Researcher: The target is a catechol 2,3-dioxygenase-like lactoylglutathione lyase family enzyme from Actinomycetota: MPLTELSTVVVPVRDQAAALAFYTGTLGLEKISDFTYDTGERWLEVAPPGQIISLCLVASEVTGVETGIAVCSDDLPGDLERFRAAGARVDDAPLEPGVVVVWAGAPLAGRPPQFRVWDPDGNSLLIVAQVP

The starting nanobody, numbered sequentially like the target, is: QVQLVETGGGLVQPGGSLRLSCTASGFTSGKYNDNWVRQAPGKGLEWLSGIFRLGDGTSYADSVKGRFTISRDNAKNTLYLQMNSLQPDDTAVYFCARSLRFTDDMTPEDFDYWGQGTQVTVSS

In silico complex, binder last:
Amino acid sequence: MPLTELSTVVVPVRDQAAALAFYTGTLGLEKISDFTYDTGERWLEVAPPGQIISLCLVASEVTGVETGIAVCSDDLPGDLERFRAAGARVDDAPLEPGVVVVWAGAPLAGRPPQFRVWDPDGNSLLIVAQVP
Amino acid sequence: QVQLVETGGGLVQPGGSLRLSCTASGFTSGKYNDNWVRQAPGKGLEWLSGIFRLGDGTSYADSVKGRFTISRDNAKNTLYLQMNSLQPDDTAVYFCARSLRFTDDMTPEDFDYWGQGTQVTVSS
């Protein structure tokens, strides 16, 4: 049978509890899976409400990844201000079309409006305005 | 169209055992976790147990821990609940249900799909 669906994207984090607080508290994602295997390993997933594709927050010593993950926002200026006020590192302003910014191995278009946000472990995500 | 169908309910004496089955069909996403939920007469819904979509994580409500065992046979696409040491207060309609969430704080709003339910009666 062919491949069927995208499932999870790994985001490496140093401390799953701290990462959970950021992804749910600052970014507003929901915790959708959280349990501990008999081995002691914790399976932890977050996602926007109602979404099937999730971010798997995996304990790792190697972090600071340009994740390539884009998340849509229905209020991009509001989200930029809210993330900054919560203490998150974000771009100073939405990225300008035509200015070359290489992120996750590719140039960012700057259209629709978009900005990057960094989690406490230096991983970065792209927030993109939802086009009506 | 998606469907969950429970079987295996019935009348059993206190201290007895039953095994419930649930067959799933029509689902196109592998992201759903399988759960058992019950509703006793005149009571609200009570989540009992869940199994993670990969089959490698299980969770149980305190009320059934040690007496009930959730399992899944992937070759048969069938979910099971082995119920031992049944008591009259286990009398209920038992549902299988599917959720995108798998946590220790499951609520009725977390279940997107439900079976019709199967009656379990434990007679005193």
């Amino acid at each position: 049978m062919p491949l069927t669906e995208l499932s999870t994207v790994v985001v490496p984090v140093r401390d799953q509890a701290a990462a959970l607080a950021f992804y749910t508290g600052t970014l507003g994602l929901e915790k959708i899976s959280d349990f501990t295997y008999d081995t002691g390993e914790r399976w932890l997933e977050v996602a926007p409400p109602g979404q099937i594709i999730s971010l798997c927050l995996v304990a790792s010593e190697v972090t600071g990844v340009e994740t390539g993950i884009a998340v849509c926002s229905d209020d991009l200026p509001g989200d930029l201000e809210r993330f900054r006020a919560a203490g998150a590192r974000v771009d100073d302003a939405p990225l300008e079309p035509g200015v070359v910014v290489v992120w996750a191995g590719a140039p960012l278009a700057g259209r629709p409006p978009q900005f990057r946000v960094w989690d406490p472990d230096g991983n970065s995500l792209l927030i993109v305005a939802q086009v009506p | 169209q998606v469907q969950l169908v429970e079987t295996g309910g019935g009348l059993v004496q206190p201290g007895g055992s039953l095994r419930l089955s649930c067959t799933a069909s029509g689902f196109t996403s592998g992201k759903y976790n399988d759960n058992w939920v019950r509703q006793a007469p005149g009571k609200g819904l009570e989540w009992l147990s869940g199994i993670f979509r990969l089959g490698d994580g299980t969770s149980y409500a305190d009320s059934v821990k040690g007496r009930f065992t959730i399992s899944r046979d992937n070759a048969k696409n069938t979910l099971y609940l082995q119920m031992n040491s049944l008591q009259p207060d286990d009398t209920a309609v038992y549902f299988c249900a599917r959720s995108l969430r798998f946590t220790d704080d499951m609520t009725p709003e977390d279940f997107d799909y439900w079976g019709q339910g199967t009656q379990v009666t434990v007679s005193s």

Modeller: All structures, and all verdicts on whether binding rises, falls or holds, are computed rather than measured.

Researcher: In the binder's CDR2, Asp56 hydrogen-bonds to and rests against target Tyr37. How does D56L change binding?

Modeller: It leaves predicted binding as is, so the parent stays. Leucine finds no lasting contact, and binder Lys31 loses two hydrogen bonds to the target's backbone. The Tyr37 contact seems dispensable.

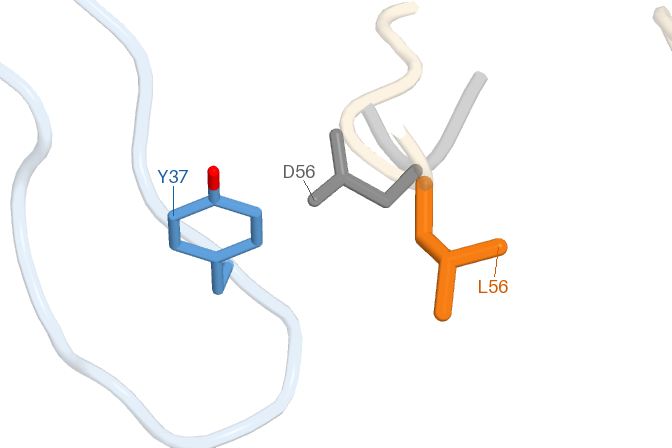
D56L beside target Tyr37, with the old side chain gray, the new one orange and target residues blue. The close-ups each come from a single predicted structure, whose polar contacts are dashed; the description keeps to bonds found in a majority of the models.

Researcher: CDR1's Lys31 forms a salt bridge with target Glu45 and hydrogen bonds with Ser7, Ile52 and Ser54. How does K31T fare?

Modeller: About equally, by prediction. Threonine lies against target Glu5 and Ile52, its backbone bonding to Glu5, while binder Arg53 gains a bond to target Ser7. These may offset the losses.

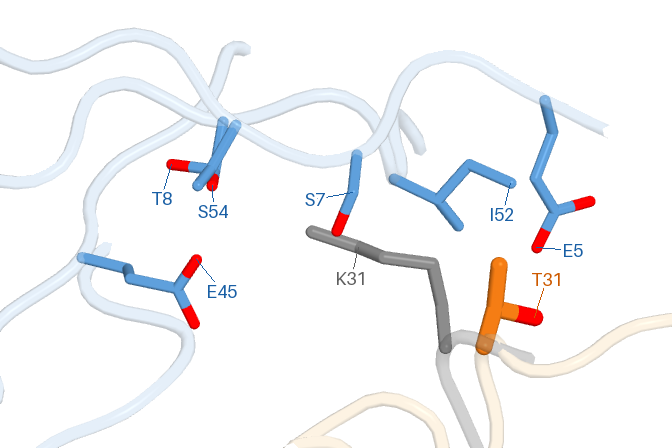
K31T among target Glu5, Ser7, Glu45, Ile52 and Ser54.

Researcher: CDR3's Thr103 touches target Ser33. T103R would impair recognition: true?

Modeller: Not true; modelled recognition stays steady. Arginine contacts target Lys31 and bonds to its backbone, and binder Arg101 pairs with target Glu30, yet these additions bring no clear benefit.

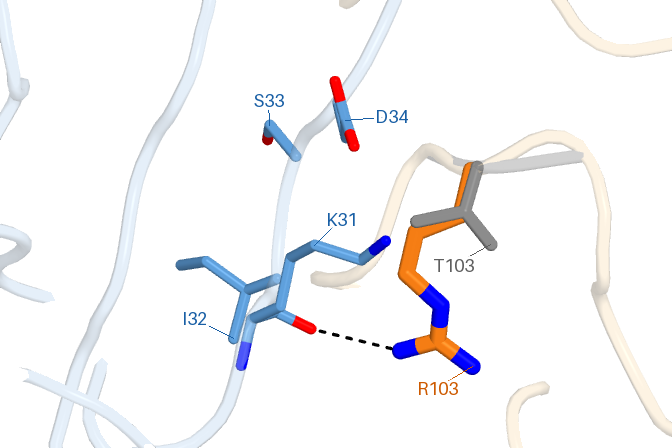
T103R alongside target Lys31 through Asp34.

Researcher: CDR2's Arg53 makes a salt bridge with target Glu45. True or false: R53G changes binding very little.

Modeller: True, as computed. Glycine has no stable contact, so the bridge appears optional, perhaps because pairing the charges barely repays the cost of shedding their water.

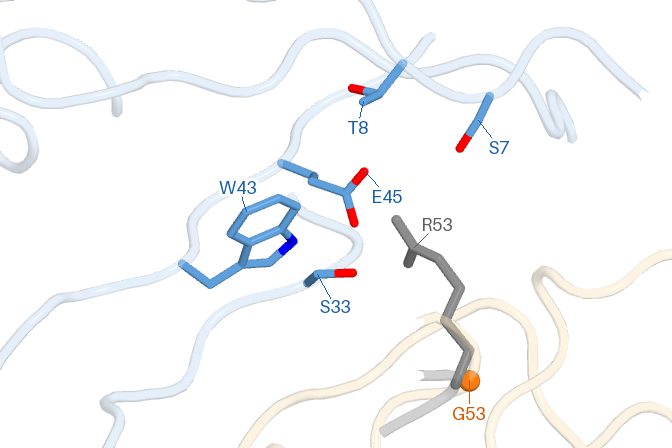
R53G near target Trp43 and Glu45.

Researcher: R53E reverses that same charge facing target Glu45. Which binds more strongly, variant or parent?

Modeller: Neither; their predictions look equivalent. Glutamate sits near the like-charged Glu45 without evident penalty, again suggesting that this position contributes little.

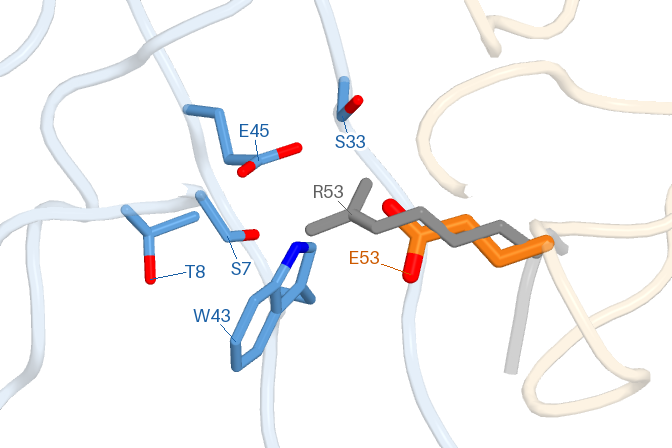
R53E near target Trp43 and Glu45.

Researcher: CDR3's Phe102 leans on target Phe35 and makes backbone-to-backbone hydrogen bonds with Ile32 and Asp34. What does F102S do?

Modeller: It erodes predicted binding. Serine keeps the backbone bonds but loses Phe35, so the ring's hydrophobic contact probably matters.

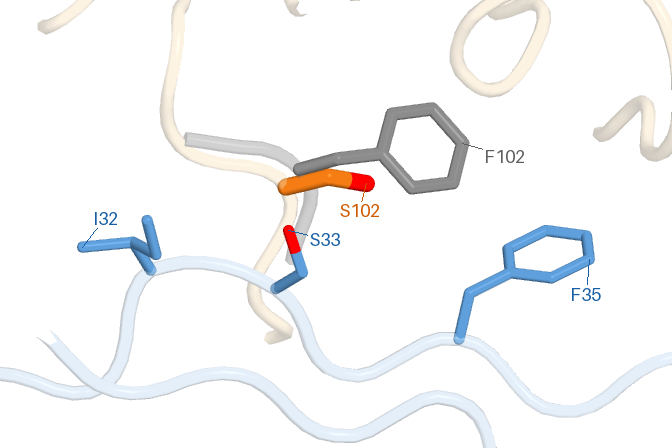
F102S beside target Ile32, Ser33 and Phe35.

Researcher: CDR2's Phe52 nestles against target Phe35 and Trp43. How does F52M compare with the parent?

Modeller: It is predicted to fare worse. Methionine reaches both rings, though binder Asp56 lets go of target Tyr37. A flexible chain likely fits this aromatic patch less well than a flat ring.

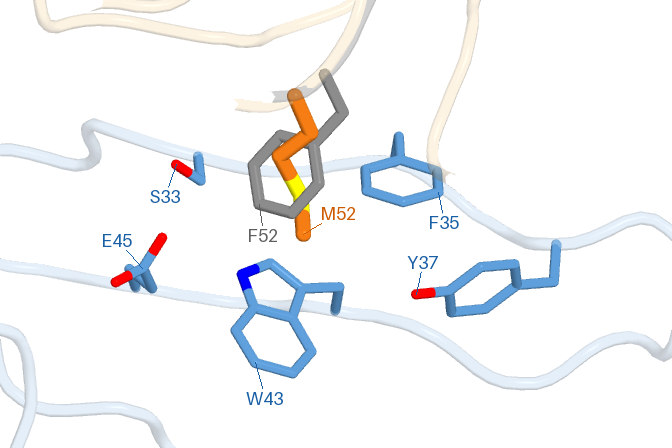
F52M with target Phe35, Tyr37 and Trp43.

Researcher: R53S and F102L together replace the binder's arginine at target Glu45 and its ring at target Phe35. Is it true that recognition would suffer?

Modeller: True, it is expected to suffer. Serine loses the bridge, while leucine retains the backbone bonds and Phe35 contact. Since binder position 53 tolerates other swaps, the missing ring is the likelier cause, but this variant cannot separate them.

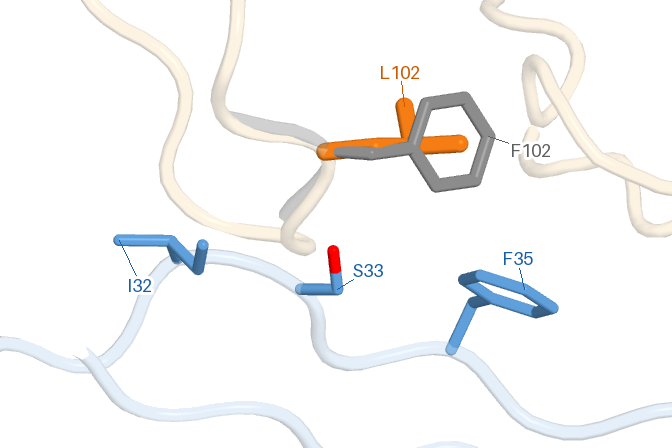
F102L beside target Ile32, Ser33 and Phe35.

Researcher: CDR3's Leu100 only grazes target Ile32 and Ser33. True or false: L100N makes little difference.

Modeller: True, in the predictions. Asparagine hydrogen-bonds to the backbone of target Gln51, which may merely replace a bond to water.

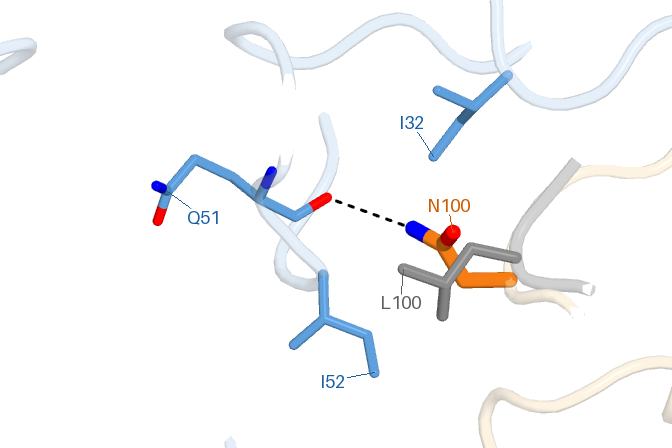
L100N near target Ile32, Gln51 and Ile52.

Researcher: CDR3's Arg101 rests on target Ile32. How does R101D rank against the parent?

Modeller: Their computed binding looks equivalent. Aspartate only brushes Ile32, suggesting that the arginine's packing is worth little.

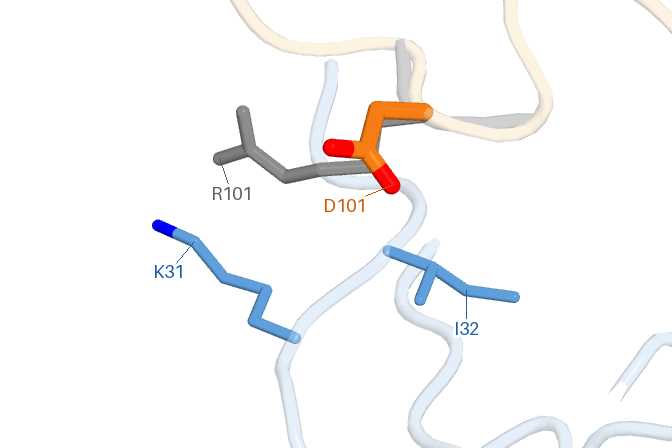
R101D beside target Lys31 and Ile32.

Researcher: CDR1's Gly30 hydrogen-bonds through its backbone to target Glu5. What is the effect of G30S?

Modeller: Predicted binding is unchanged, and the starting design remains the parent. Serine adds another bond to Glu5, perhaps too exposed on this target loop to help.

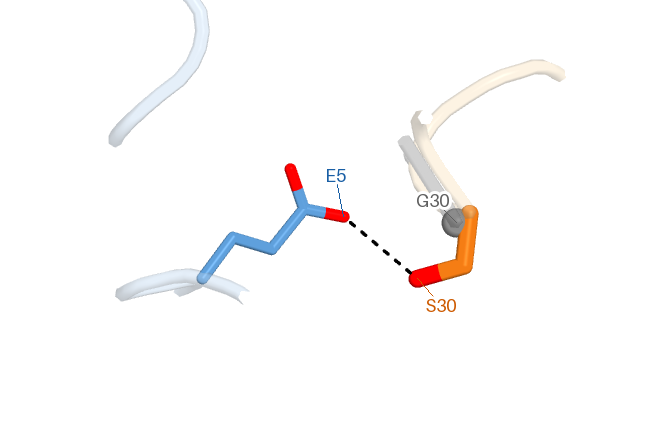
G30S beside target Glu5.

Researcher: Back at binder Arg101, against target Ile32, how does R101K fare?

Modeller: It fares better in the predictions and becomes the parent. Lysine keeps the Ile32 contact and forms a salt bridge with target Glu30, while binder Leu100 settles onto target Ile52. Similar contacts appear in variants that bring no gain, so lysine's particular fit may matter more than charge alone.

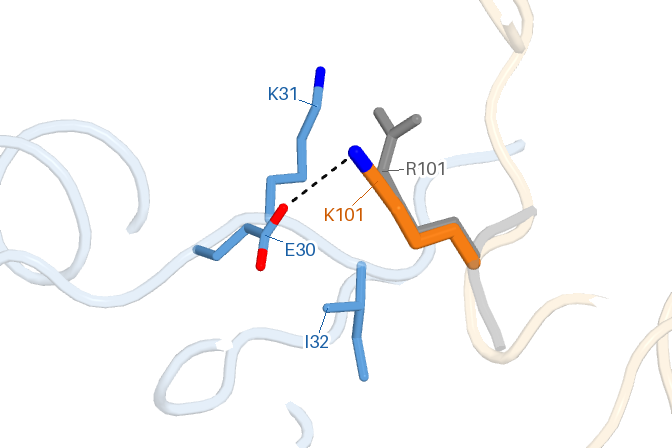
R101K with target Glu30, Lys31 and Ile32.

Researcher: CDR2's Leu54 skims target Trp43, and CDR3's Asp104 skims target Asp34. L54Y with D104E would impair recognition: true?

Modeller: Not true; modelled recognition improves, and both swaps carry forward. Tyrosine lies against Trp43, glutamate has no settled partner, and binder Lys101 packs closer to target Glu30. The aromatic pairing is a plausible reason, although neither swap is tested alone.

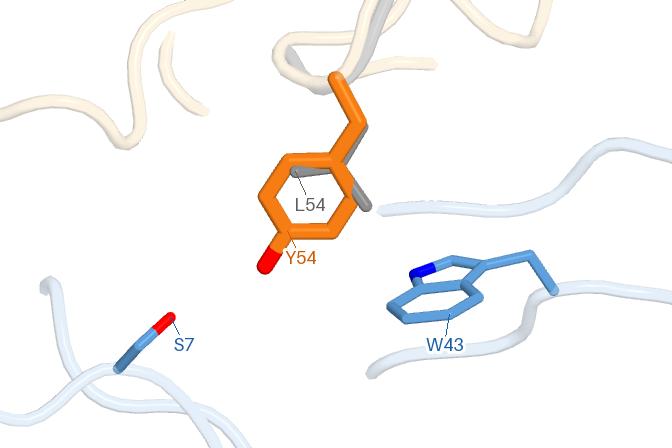
L54Y near target Ser7 and Trp43.

Researcher: Binder Lys31 now contacts target Ser7, Ile52 and Ser54, and binder Phe102 still holds target Ile32, Asp34 and Phe35. True or false: K31N with F102M changes little.

Modeller: False; predicted binding deteriorates. Asparagine keeps Ser7 and Ile52 but loses Ser54, and methionine preserves the backbone bonds and Phe35 contact. Losing the ring would fit the earlier results at 102, but either swap could be responsible.

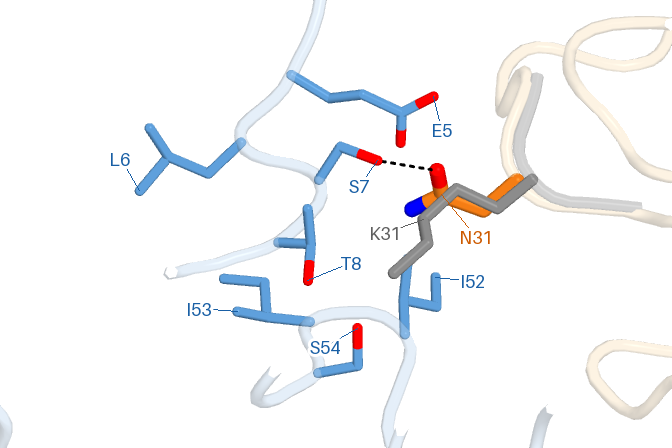
K31N among target Ser7, Ile52 and Ser54.

Researcher: CDR2's Gly57 scarcely reaches target Phe35 and Tyr37. Which binds more strongly, G57A or the parent?

Modeller: The variant is predicted to be stronger and becomes the parent. Alanine meets Phe35 with no other contacts changing, so its methyl group probably fills a small hydrophobic gap.

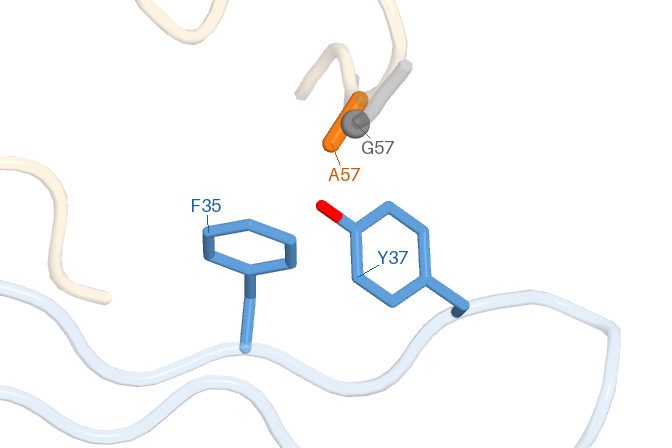
G57A beside target Phe35 and Tyr37.

Researcher: How does F52I, replacing the binder's ring against target Phe35 and Trp43, change binding?

Modeller: It erodes predicted binding severely. Isoleucine touches only Phe35, and binder Arg53, Tyr54 and Asp56 lose interactions with target Glu45, Trp43 and Tyr37, respectively. Its branched shape may unsettle much of CDR2.

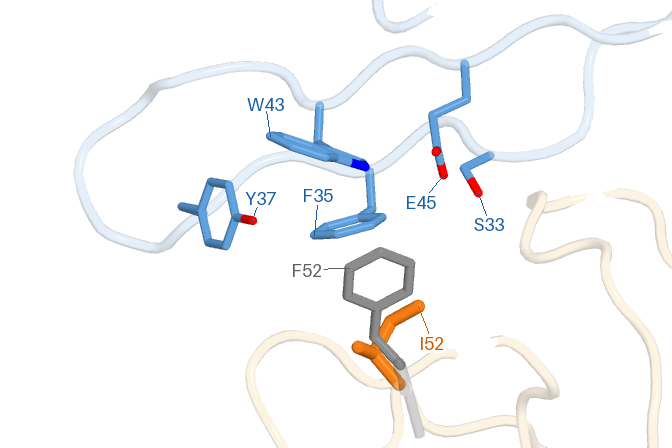
F52I with target Phe35, Tyr37, Trp43 and Glu45.

Researcher: Binder Gly30 still bonds through its backbone to target Glu5. How does G30S fare on this parent?

Modeller: About equally, as modelled, so glycine stays. Serine again adds a hydrogen bond to Glu5 that seems to contribute little.

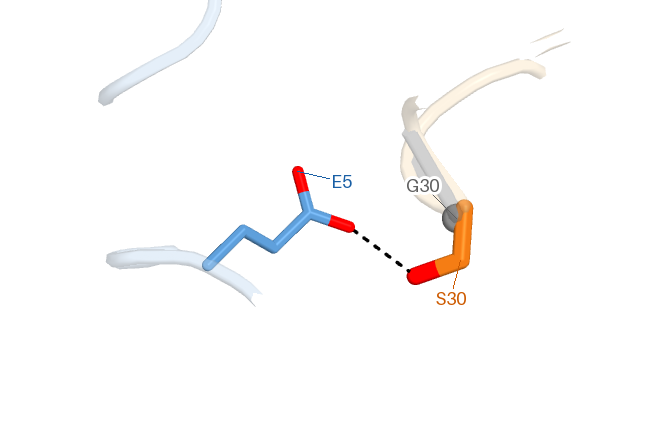
G30S next to target Glu5.

Researcher: F52Y adds a hydroxyl to the binder's ring at target Phe35 and Trp43. Would that impair recognition?

Modeller: Yes, predicted recognition is impaired. Tyrosine keeps both contacts and hydrogen-bonds to target Trp43 and Glu45, but binder Lys31 loses its Glu45 bridge and binder Tyr54 leaves Trp43. Accommodating the hydroxyl apparently costs more than its bonds return.

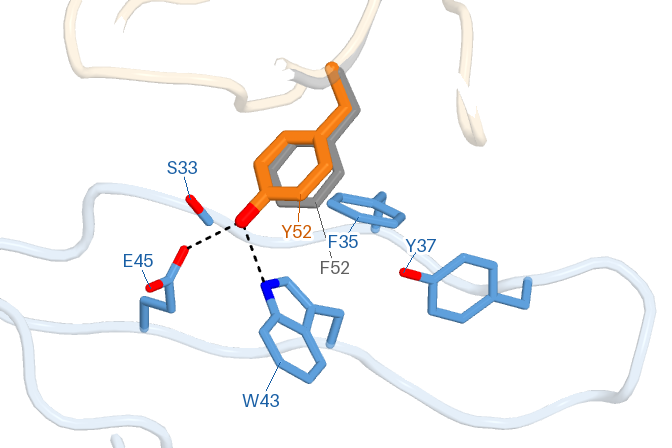
F52Y with target Phe35, Trp43 and Glu45.

Researcher: Which design ranks best overall?

Modeller: The one carrying R101K, L54Y, D104E and G57A, which is predicted to bind far better than the start: QVQLVETGGGLVQPGGSLRLSCTASGFTSGKYNDNWVRQAPGKGLEWLSGIFRYGDATSYADSVKGRFTISRDNAKNTLYLQMNSLQPDDTAVYFCARSLKFTEDMTPEDFDYWGQGTQVTVSS

Its interface is confidently modelled. Here binder Glu104 forms a salt bridge with target Lys31, though it also sits near the like-charged target Asp34.

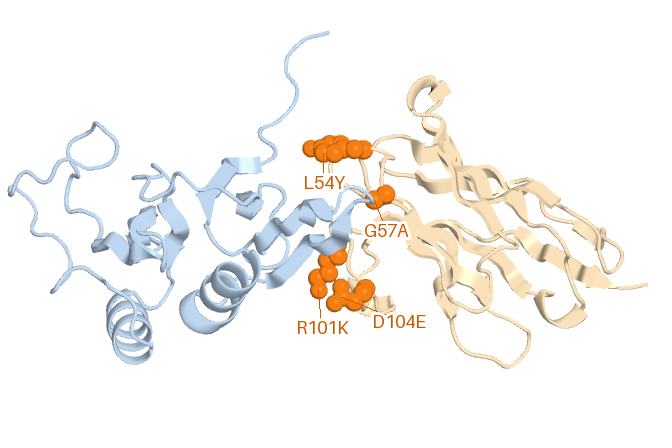
The final complex, with the target pale blue, the binder pale orange and side chains that differ from the start as orange spheres.

Researcher: What does this target want from a binder?

Modeller: The predictions favor close packing around target Phe35 and Trp43. Phenylalanines at binder positions 52 and 102 appear to carry the interface, with the backbone of 102 bonded to the target's strand. Alanine at 57 extends that packing, and lysine at 101 suits target Glu30 and Ile32. Tyrosine at 54 and glutamate at 104 are favored as a pair.

Binder positions 30, 31, 53, 56, 100 and 103 tolerate the single swaps tried, and extra hydrogen bonds there bring no predicted gain. Avoid giving up the ring at 102, and avoid methionine, tyrosine and especially isoleucine at 52.